Our target is the GA module-containing protein from Staphylococcus aureus.

Target sequence: QVTSTKNALDGTHNLTQAKQTATNAIDGDTNLNKAQKDALKAQVTSAQRVANVTSIQQAANELNTAMGQLQ

Starting minibinder sequence: SKREEAVKRLLRFIDLVLDEALEAIDDDGDVALKQLSGLAAILKGTKKLLTDPELRKRVRKRLREALKKAGDNPDLVEALEEIAKIIDEAAND

This is the structural model for those sequences.
Amino acid sequence: QVTSTKNALDGTHNLTQAKQTATNAIDGDTNLNKAQKDALKAQVTSAQRVANVTSIQQAANELNTAMGQLQ
Amino acid sequence: SKREEAVKRLLRFIDLVLDEALEAIDDDGDVALKQLSGLAAILKGTKKLLTDPELRKRVRKRLREALKKAGDNPDLVEALEEIAKIIDEAAND
């Protein structure tokens, strides 16, 4: 009986956890400026599905790598 | 070259964001608008890479496709036109 309630909470926890992971990754991207980080974090905050958060995190990684290759 | 690699990665970034924004247009227009406004803000910091003519050509193609999907939504059209303006300004350098 407790297991069913925990599974529902685990679903909500997964989205929250994905957002925290993406936000931490964006904050740690050393090649992005503040405006870039702010825009990416706003997109993470607005995302309603784990898949969208993961896509934003992938996009941020690509941008950070590209900006590093400029240097 | 590292510049060529960075150009390809920036294009992948733009493609990923536009794919997400276009998907969102039908489901949540405010999310789509935030993603497009965010893309414009991000691209202002990438002007050195936007001088690449093949990158601009491919982005312009994606913007034309996005404008068709935005239809007559004035906020989405305005956001897409701002991105186009940033691309065009890079071509004039």

Every structure and outcome we discuss is a computer prediction of the interface, and none comes from an experiment.

We begin with L49→V in the binder's second helix, and predicted affinity decreases. Leucine and valine both rest against the target's L70, so the partner is unchanged, but the shorter, branched valine may fit it less well. The starting design remains our reference, the best design so far, on which each new step is built.

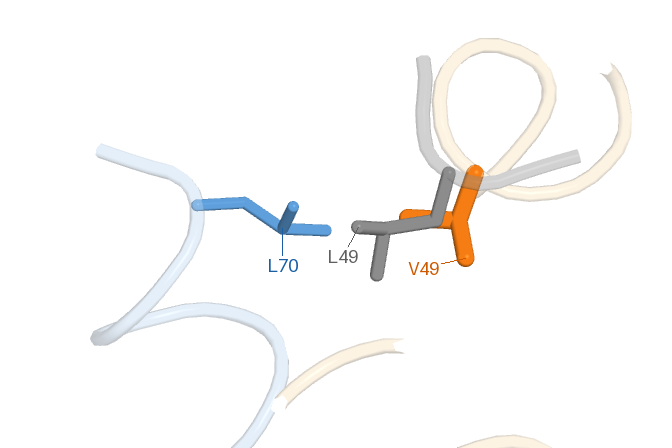
L49→V beside the target's L70, with the old side chain in gray, the new one in orange and target residues in blue. Here and below, any dashes link polar atoms that lie close in one sampled model; a bond that most other predictions lack is treated as absent in the text.

Next comes E5→V + R9→H + K34→R, and predicted affinity decreases sharply. In the binder's first helix, R9 had a salt bridge to the target's E62 and lay against T65 and A66; histidine keeps only E62, through a hydrogen bond and packing. Positions 5 and 34 were marginal contacts to begin with. The binder's A6 also lets go of the target's Q69, and its F13 trades L63 for L40. The helix may have shifted, but we cannot blame any single substitution.

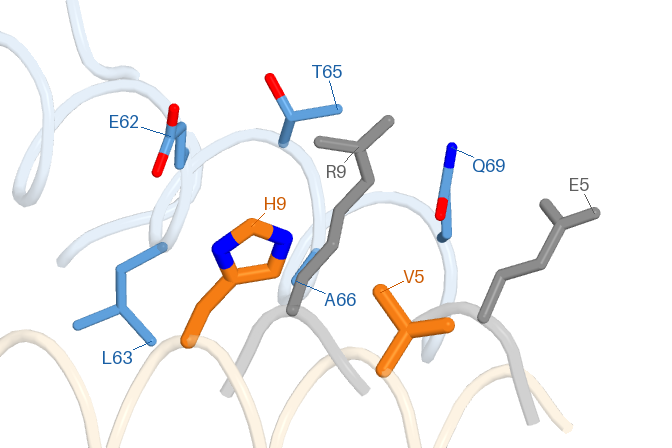
R9→H and E5→V with the target's E62, L63, T65, A66 and Q69.

With G38→L, in the second helix, the design is expected to be a much weaker binder. Glycine only grazes the target's A39 and Q43, while leucine presses on both. That sounds like a gain, but helices often approach closely at a glycine, and a bulky side chain probably crowds the fit.

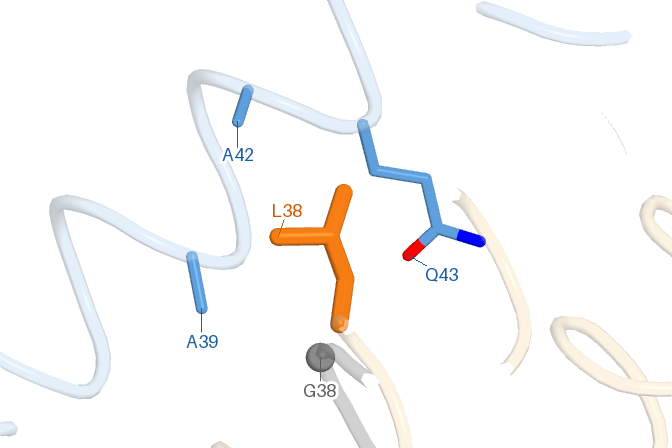
G38→L with the target's A39, A42 and Q43.

Now take A6→R, in the first helix: predicted affinity decreases. Arginine keeps alanine's contacts with the target's A66 and Q69 and adds L70, while the binder's R9 loses A66. Perhaps a long, charged side chain sits poorly on this largely nonpolar spot. We keep the alanine.

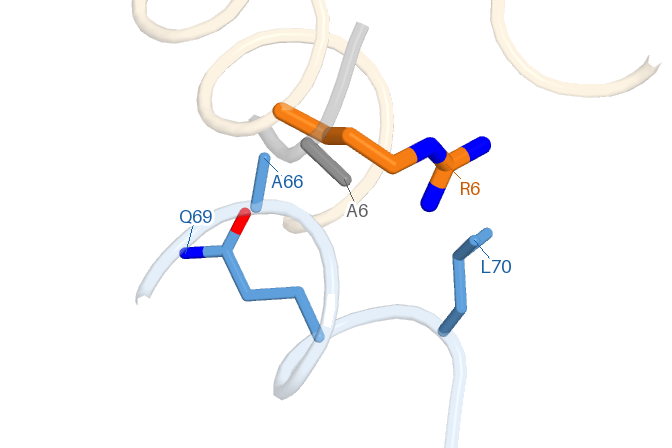
A6→R with the target's A66, Q69 and L70.

The substitution E23→M leaves predicted affinity about the same. This first-helix glutamate only brushes the target's R49, and methionine finds no lasting partner, so there seems to be little to lose here. The reference stays.

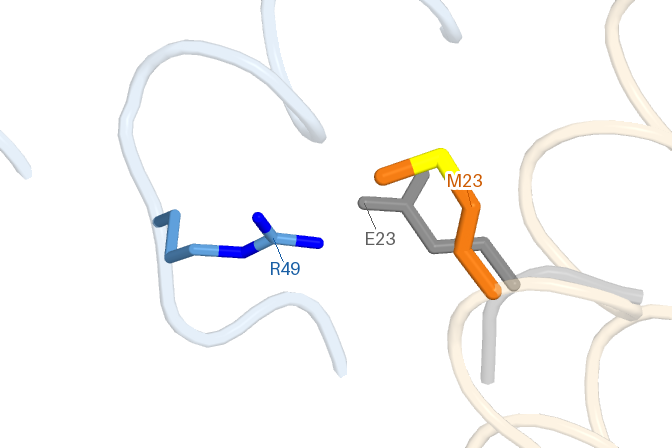
E23→M near the target's R49.

For V77→L, the design is expected to bind about as well as the reference. The position lies in the fourth helix, where neither residue holds a contact with the target. A new contact elsewhere, between the binder's K48 and the target's L70, brings no evident benefit.

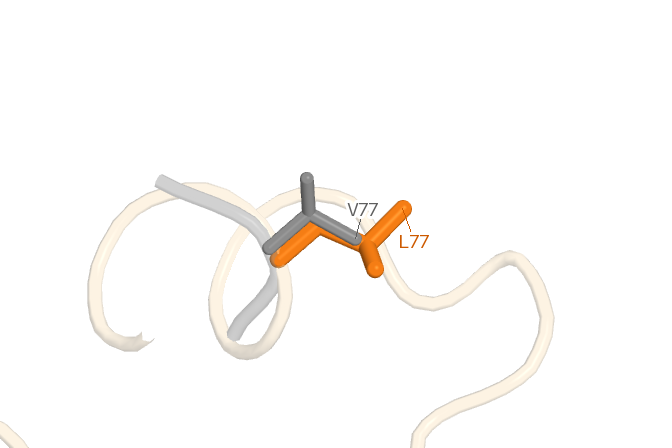
V77→L, with no target residue near enough to be drawn.

We turn to A41→V, and predicted affinity increases. Alanine at this second-helix position had no stable contact, whereas valine reaches the target's A35 and A39. Their small methyl groups plausibly leave room for a somewhat larger hydrophobic partner. Elsewhere, the binder's F13 gains the target's L40, K34 gains S46, and Q35 forms a hydrogen bond to the backbone of Q43. This design becomes the reference.

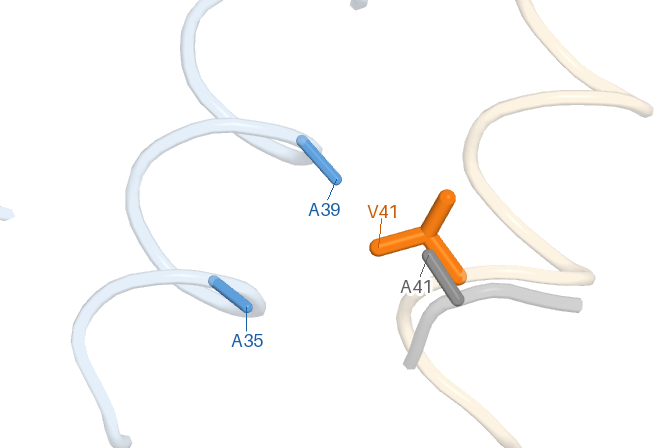
A41→V with the target's A35 and A39.

On the same helix, Q35→L gives what is expected to be a stronger binder. Leucine gives up glutamine's hydrogen bond to the backbone of the target's Q43, but it still packs against that residue and bonds to it through its own backbone. It also reaches the target's I56. That hydrophobic pairing likely outweighs both the lost bond and the loss of the binder's F13 contact with L40. The reference now carries V41 and L35.

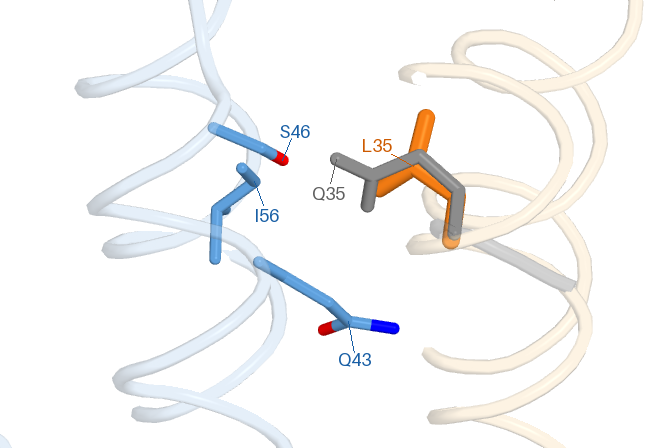
Q35→L with the target's Q43, S46 and I56.

With E54→G, predicted affinity is essentially unchanged. Neither residue at this third-helix position engages the target, which probably explains the indifference, and we keep the reference.

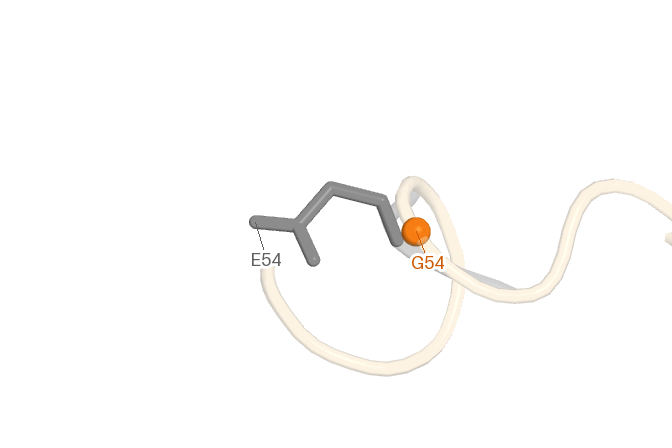
E54→G, with no target residue within drawing range.

The next step is K2→E + I42→A + L76→V, and predicted affinity holds roughly level. In the second helix, I42 had packed against the target's Q36, A39, L40 and L63; alanine retains only the backbone hydrogen bond to Q36. Meanwhile the binder's E2 settles against the target's Q69 as E5 loses its hydrogen bond there, and F13 regains L40. Position 76 stays out of contact. The gains might offset the lost packing, but this step cannot separate them. None is carried forward.

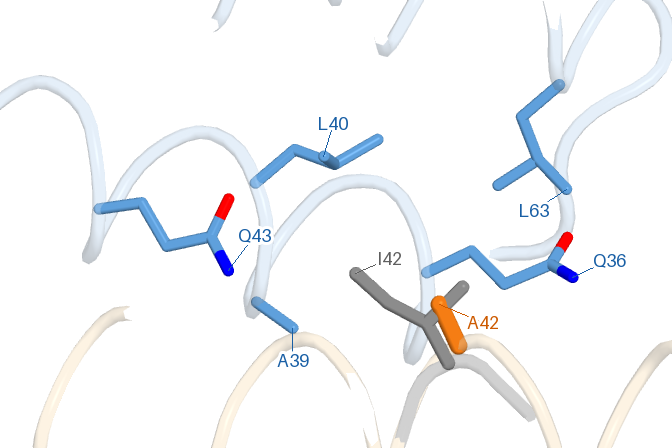
I42→A with the target's Q36, A39, L40, Q43 and L63.

Consider F13→W, for which predicted affinity decreases steeply. Phenylalanine, in the first helix, lay against the target's A59 and L63. With tryptophan the complex has no reliably predicted arrangement, so we have no new contacts to read. The double ring may simply be too large for the site.

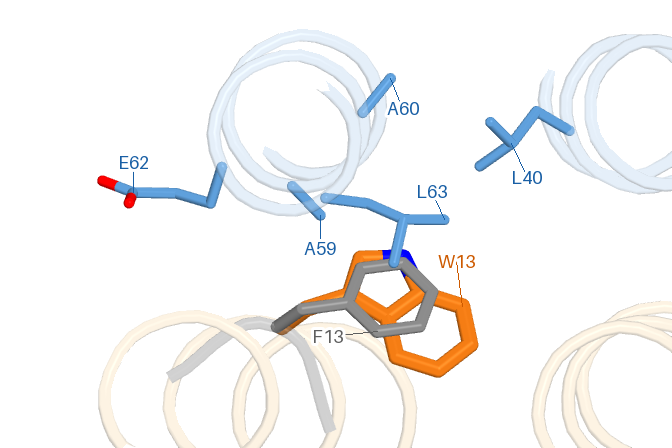
F13→W with the target's L40, A59, A60, E62 and L63.

After R9→E, the design is expected to be neither a stronger nor a weaker binder. The salt bridge to the target's E62 gives way to neighboring negative charges, and the binder's E5 and A6 lose their hydrogen bonds to Q69. But the new glutamate packs on the target's L63 and A66, while the binder's L10 gains L63, F13 swaps L63 for L40, and L16 gains S55. The salt bridge appears dispensable, perhaps because the helix can repack. The reference stands.

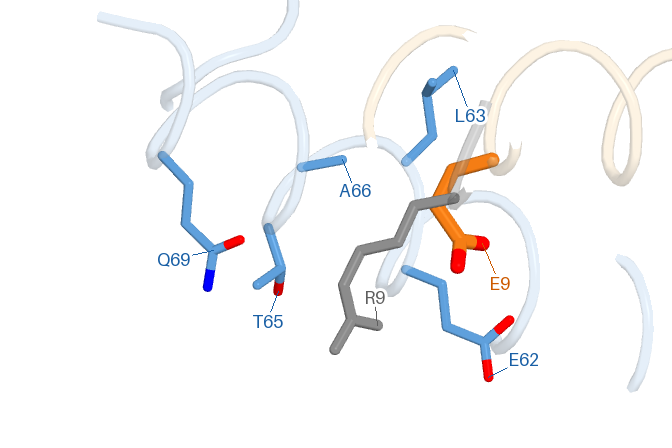
R9→E with the target's E62, L63, T65, A66 and Q69.

Along the first helix, E5→M + A6→Q + L16→I produces no real change in predicted affinity. Methionine loses glutamate's hydrogen bond to the target's Q69. Glutamine bonds to the backbone of the target's A66 and packs on A66, Q69 and L70, and isoleucine adds S55 to leucine's partners, Q58 and A59. Gains and losses may cancel, and we adopt none of the substitutions.

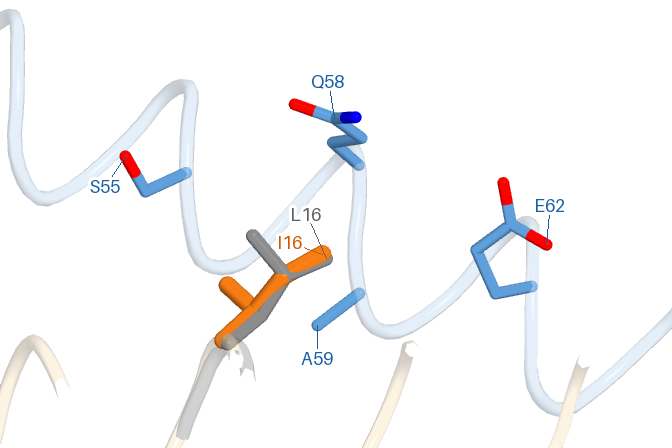
L16→I with the target's S55, Q58, A59 and E62.

Then we have R9→A + F13→Y + L16→V, and predicted affinity increases. Alanine gives up the salt bridge to the target's E62 and lies against L63. Tyrosine keeps A59, exchanges L63 for L40 and forms a hydrogen bond to Q43, something phenylalanine's ring cannot do without a hydroxyl. Valine moves from Q58 and A59 to S55 and I56.

Around them, the binder's L10 gains the target's L63, E20 gains I56, and E23 takes over from E20 in bonding to N52, while the hydrogen bonds to Q69 disappear. My reading is that smaller side chains on either side of the ring let the first helix settle onto the target's hydrophobic patch. The credit belongs to the set, and all three substitutions enter the reference.

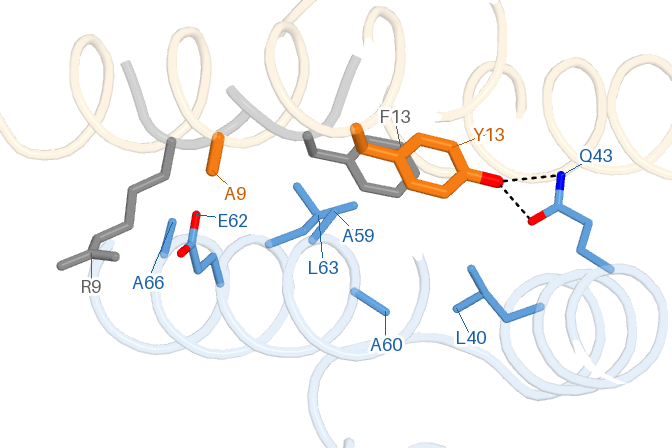
F13→Y and R9→A with the target's L40, Q43, A59, A60, E62, L63 and A66.

The combination L10→P + V31→N + K34→P is expected to be a far weaker binder. P10 still meets the target's L63, but N31 barely reaches S46, where valine had packed, and P34 keeps S46 while losing A42. The hydrogen bonds from the binder's E23 to N52 and from I42 to Q36 vanish, although A9 and L49 pick up contacts. Proline cannot donate a backbone hydrogen bond, so distortion of both binding helices is a plausible cause, though neither proline is tested alone.

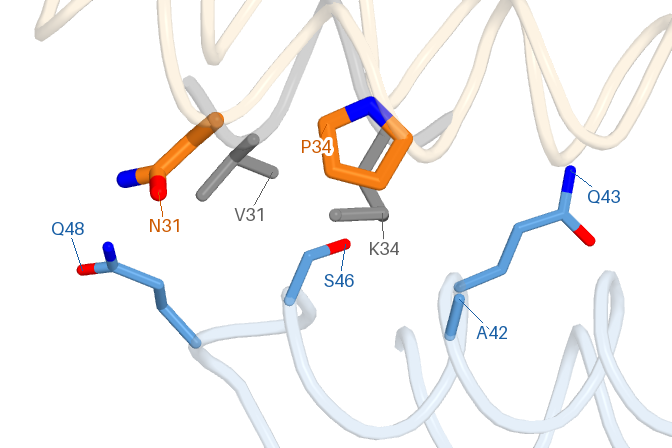
K34→P and V31→N with the target's A42, Q43, S46 and Q48.

On the current reference, G38→L makes predicted affinity decrease greatly. Where glycine hardly made contact, leucine pushes against the target's A39, A42 and Q43. The binder's K34 loses A42 and S46, and E23 loses its bond to N52. We have now seen this penalty on two backgrounds, which supports the idea that leucine wedges the helices apart.

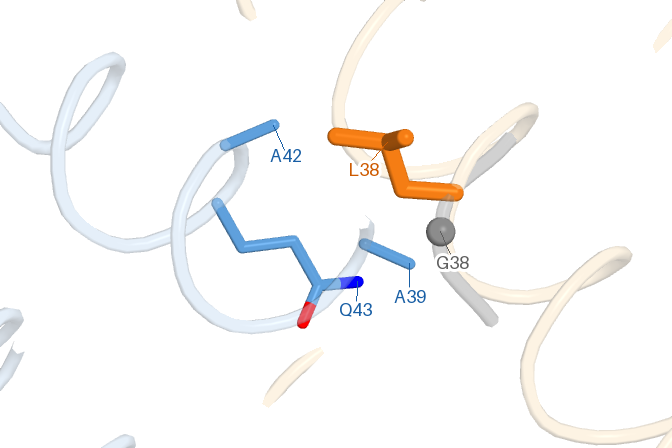
G38→L with the target's A39, A42 and Q43.

With L10→F, we expect a weaker binder. The ring keeps leucine's contact with the target's L63 and extends to M67, and the binder's K2 and E20 gain contacts too. But its I42 loses the backbone hydrogen bond to the target's Q36, which suggests that the added bulk displaces the neighboring helix.

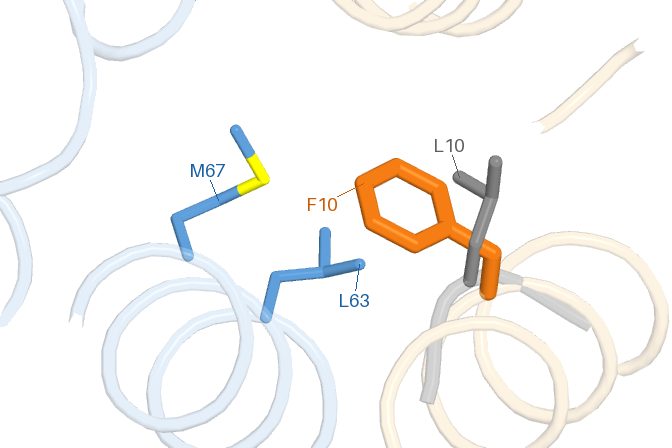
L10→F with the target's L63 and M67.

For L10→F + L39→F + L49→R, the decrease in predicted affinity is large. F10 again spans the target's L63 and M67, and position 39 still only skims Q43. Arginine lies against the target's M67 and L70, which leucine had merely brushed, putting a charge beside hydrophobic side chains. The binder's E23 also loses N52, and K34 loses A42. Since F10 alone is already unfavorable, the other substitutions may add to the cost, but we cannot say how they share it.

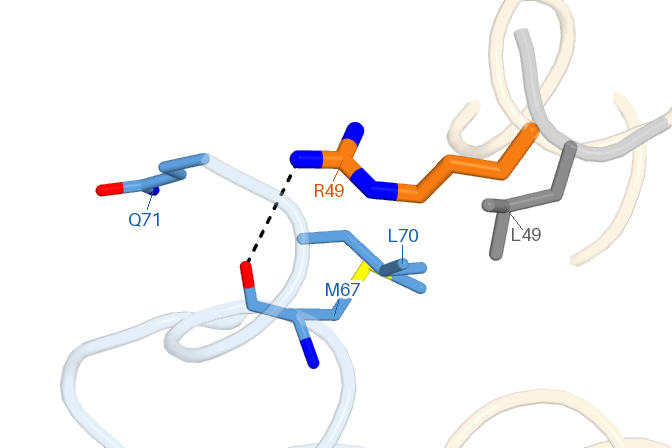
L49→R with the target's M67, L70 and Q71.

Now I42→A on its own: predicted affinity decreases substantially. Alanine keeps the backbone hydrogen bond to the target's Q36 but loses isoleucine's packing on Q36 and L40. Farther off, the binder's E20 loses I56, E23 loses N52 and K34 loses A42. This substitution was tolerated earlier, with two companions and before the first helix was changed, so the value of isoleucine seems to depend on its surroundings. Here we keep it.

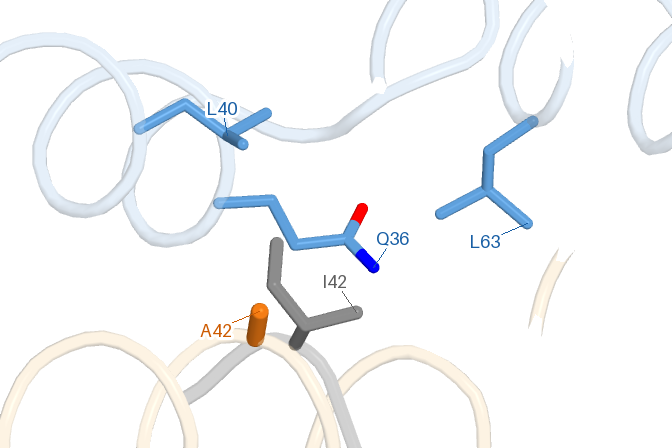
I42→A with the target's Q36, L40 and L63.

The best design overall is therefore the reference carrying R9→A + F13→Y + L16→V + Q35→L + A41→V. It is expected to be a much stronger binder than the starting design, and its interface is predicted with confidence.

Final sequence: SKREEAVKALLRYIDVVLDEALEAIDDDGDVALKLLSGLAVILKGTKKLLTDPELRKRVRKRLREALKKAGDNPDLVEALEEIAKIIDEAAND

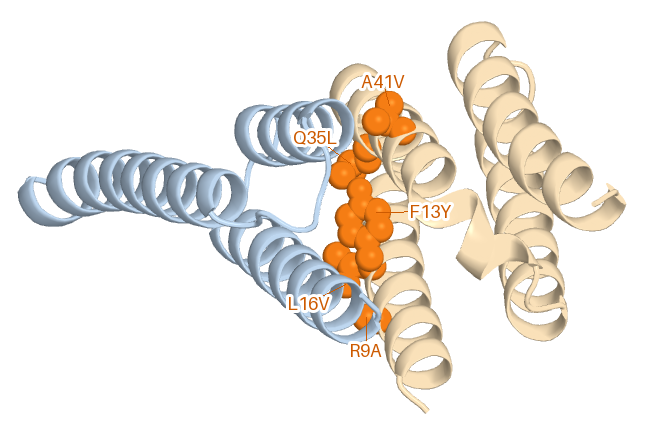
The whole final complex, with the target in pale blue, the binder in pale orange and the side chains that differ from the start as orange spheres.

So what does this target want? The predictions favor two helices that cover its hydrophobic residues L40, I56, A59 and L63 with well-fitted side chains. On the binder's first helix, that means a small A9 and a leucine at 10 against the target's L63, a compact V16 against S55 and I56, and Y13 lying on L40 and A59 while bonding to Q43. The residues at 9, 13 and 16 are supported as a group. Nearby, the binder's A6 suits the target's A66.

On the second helix, the predictions favor hydrophobic L35 against the target's Q43, V41 against A35 and A39, and I42 against Q36 and L40, with glycine left at 38. Charged pairs line the edge, the binder's R12 with the target's E62 and its E23 with R49, although their worth in the final design is untested.

The predictions argue against extra bulk such as phenylalanine at binder position 10, tryptophan at 13 or leucine at 38, against arginine at 6, and against trimming L49 or, in this design, I42. Prolines within the binding helices are probably best avoided too. Several substitutions add contacts and still lower predicted affinity, so what seems to count is whether both helices can sit closely on the target at once.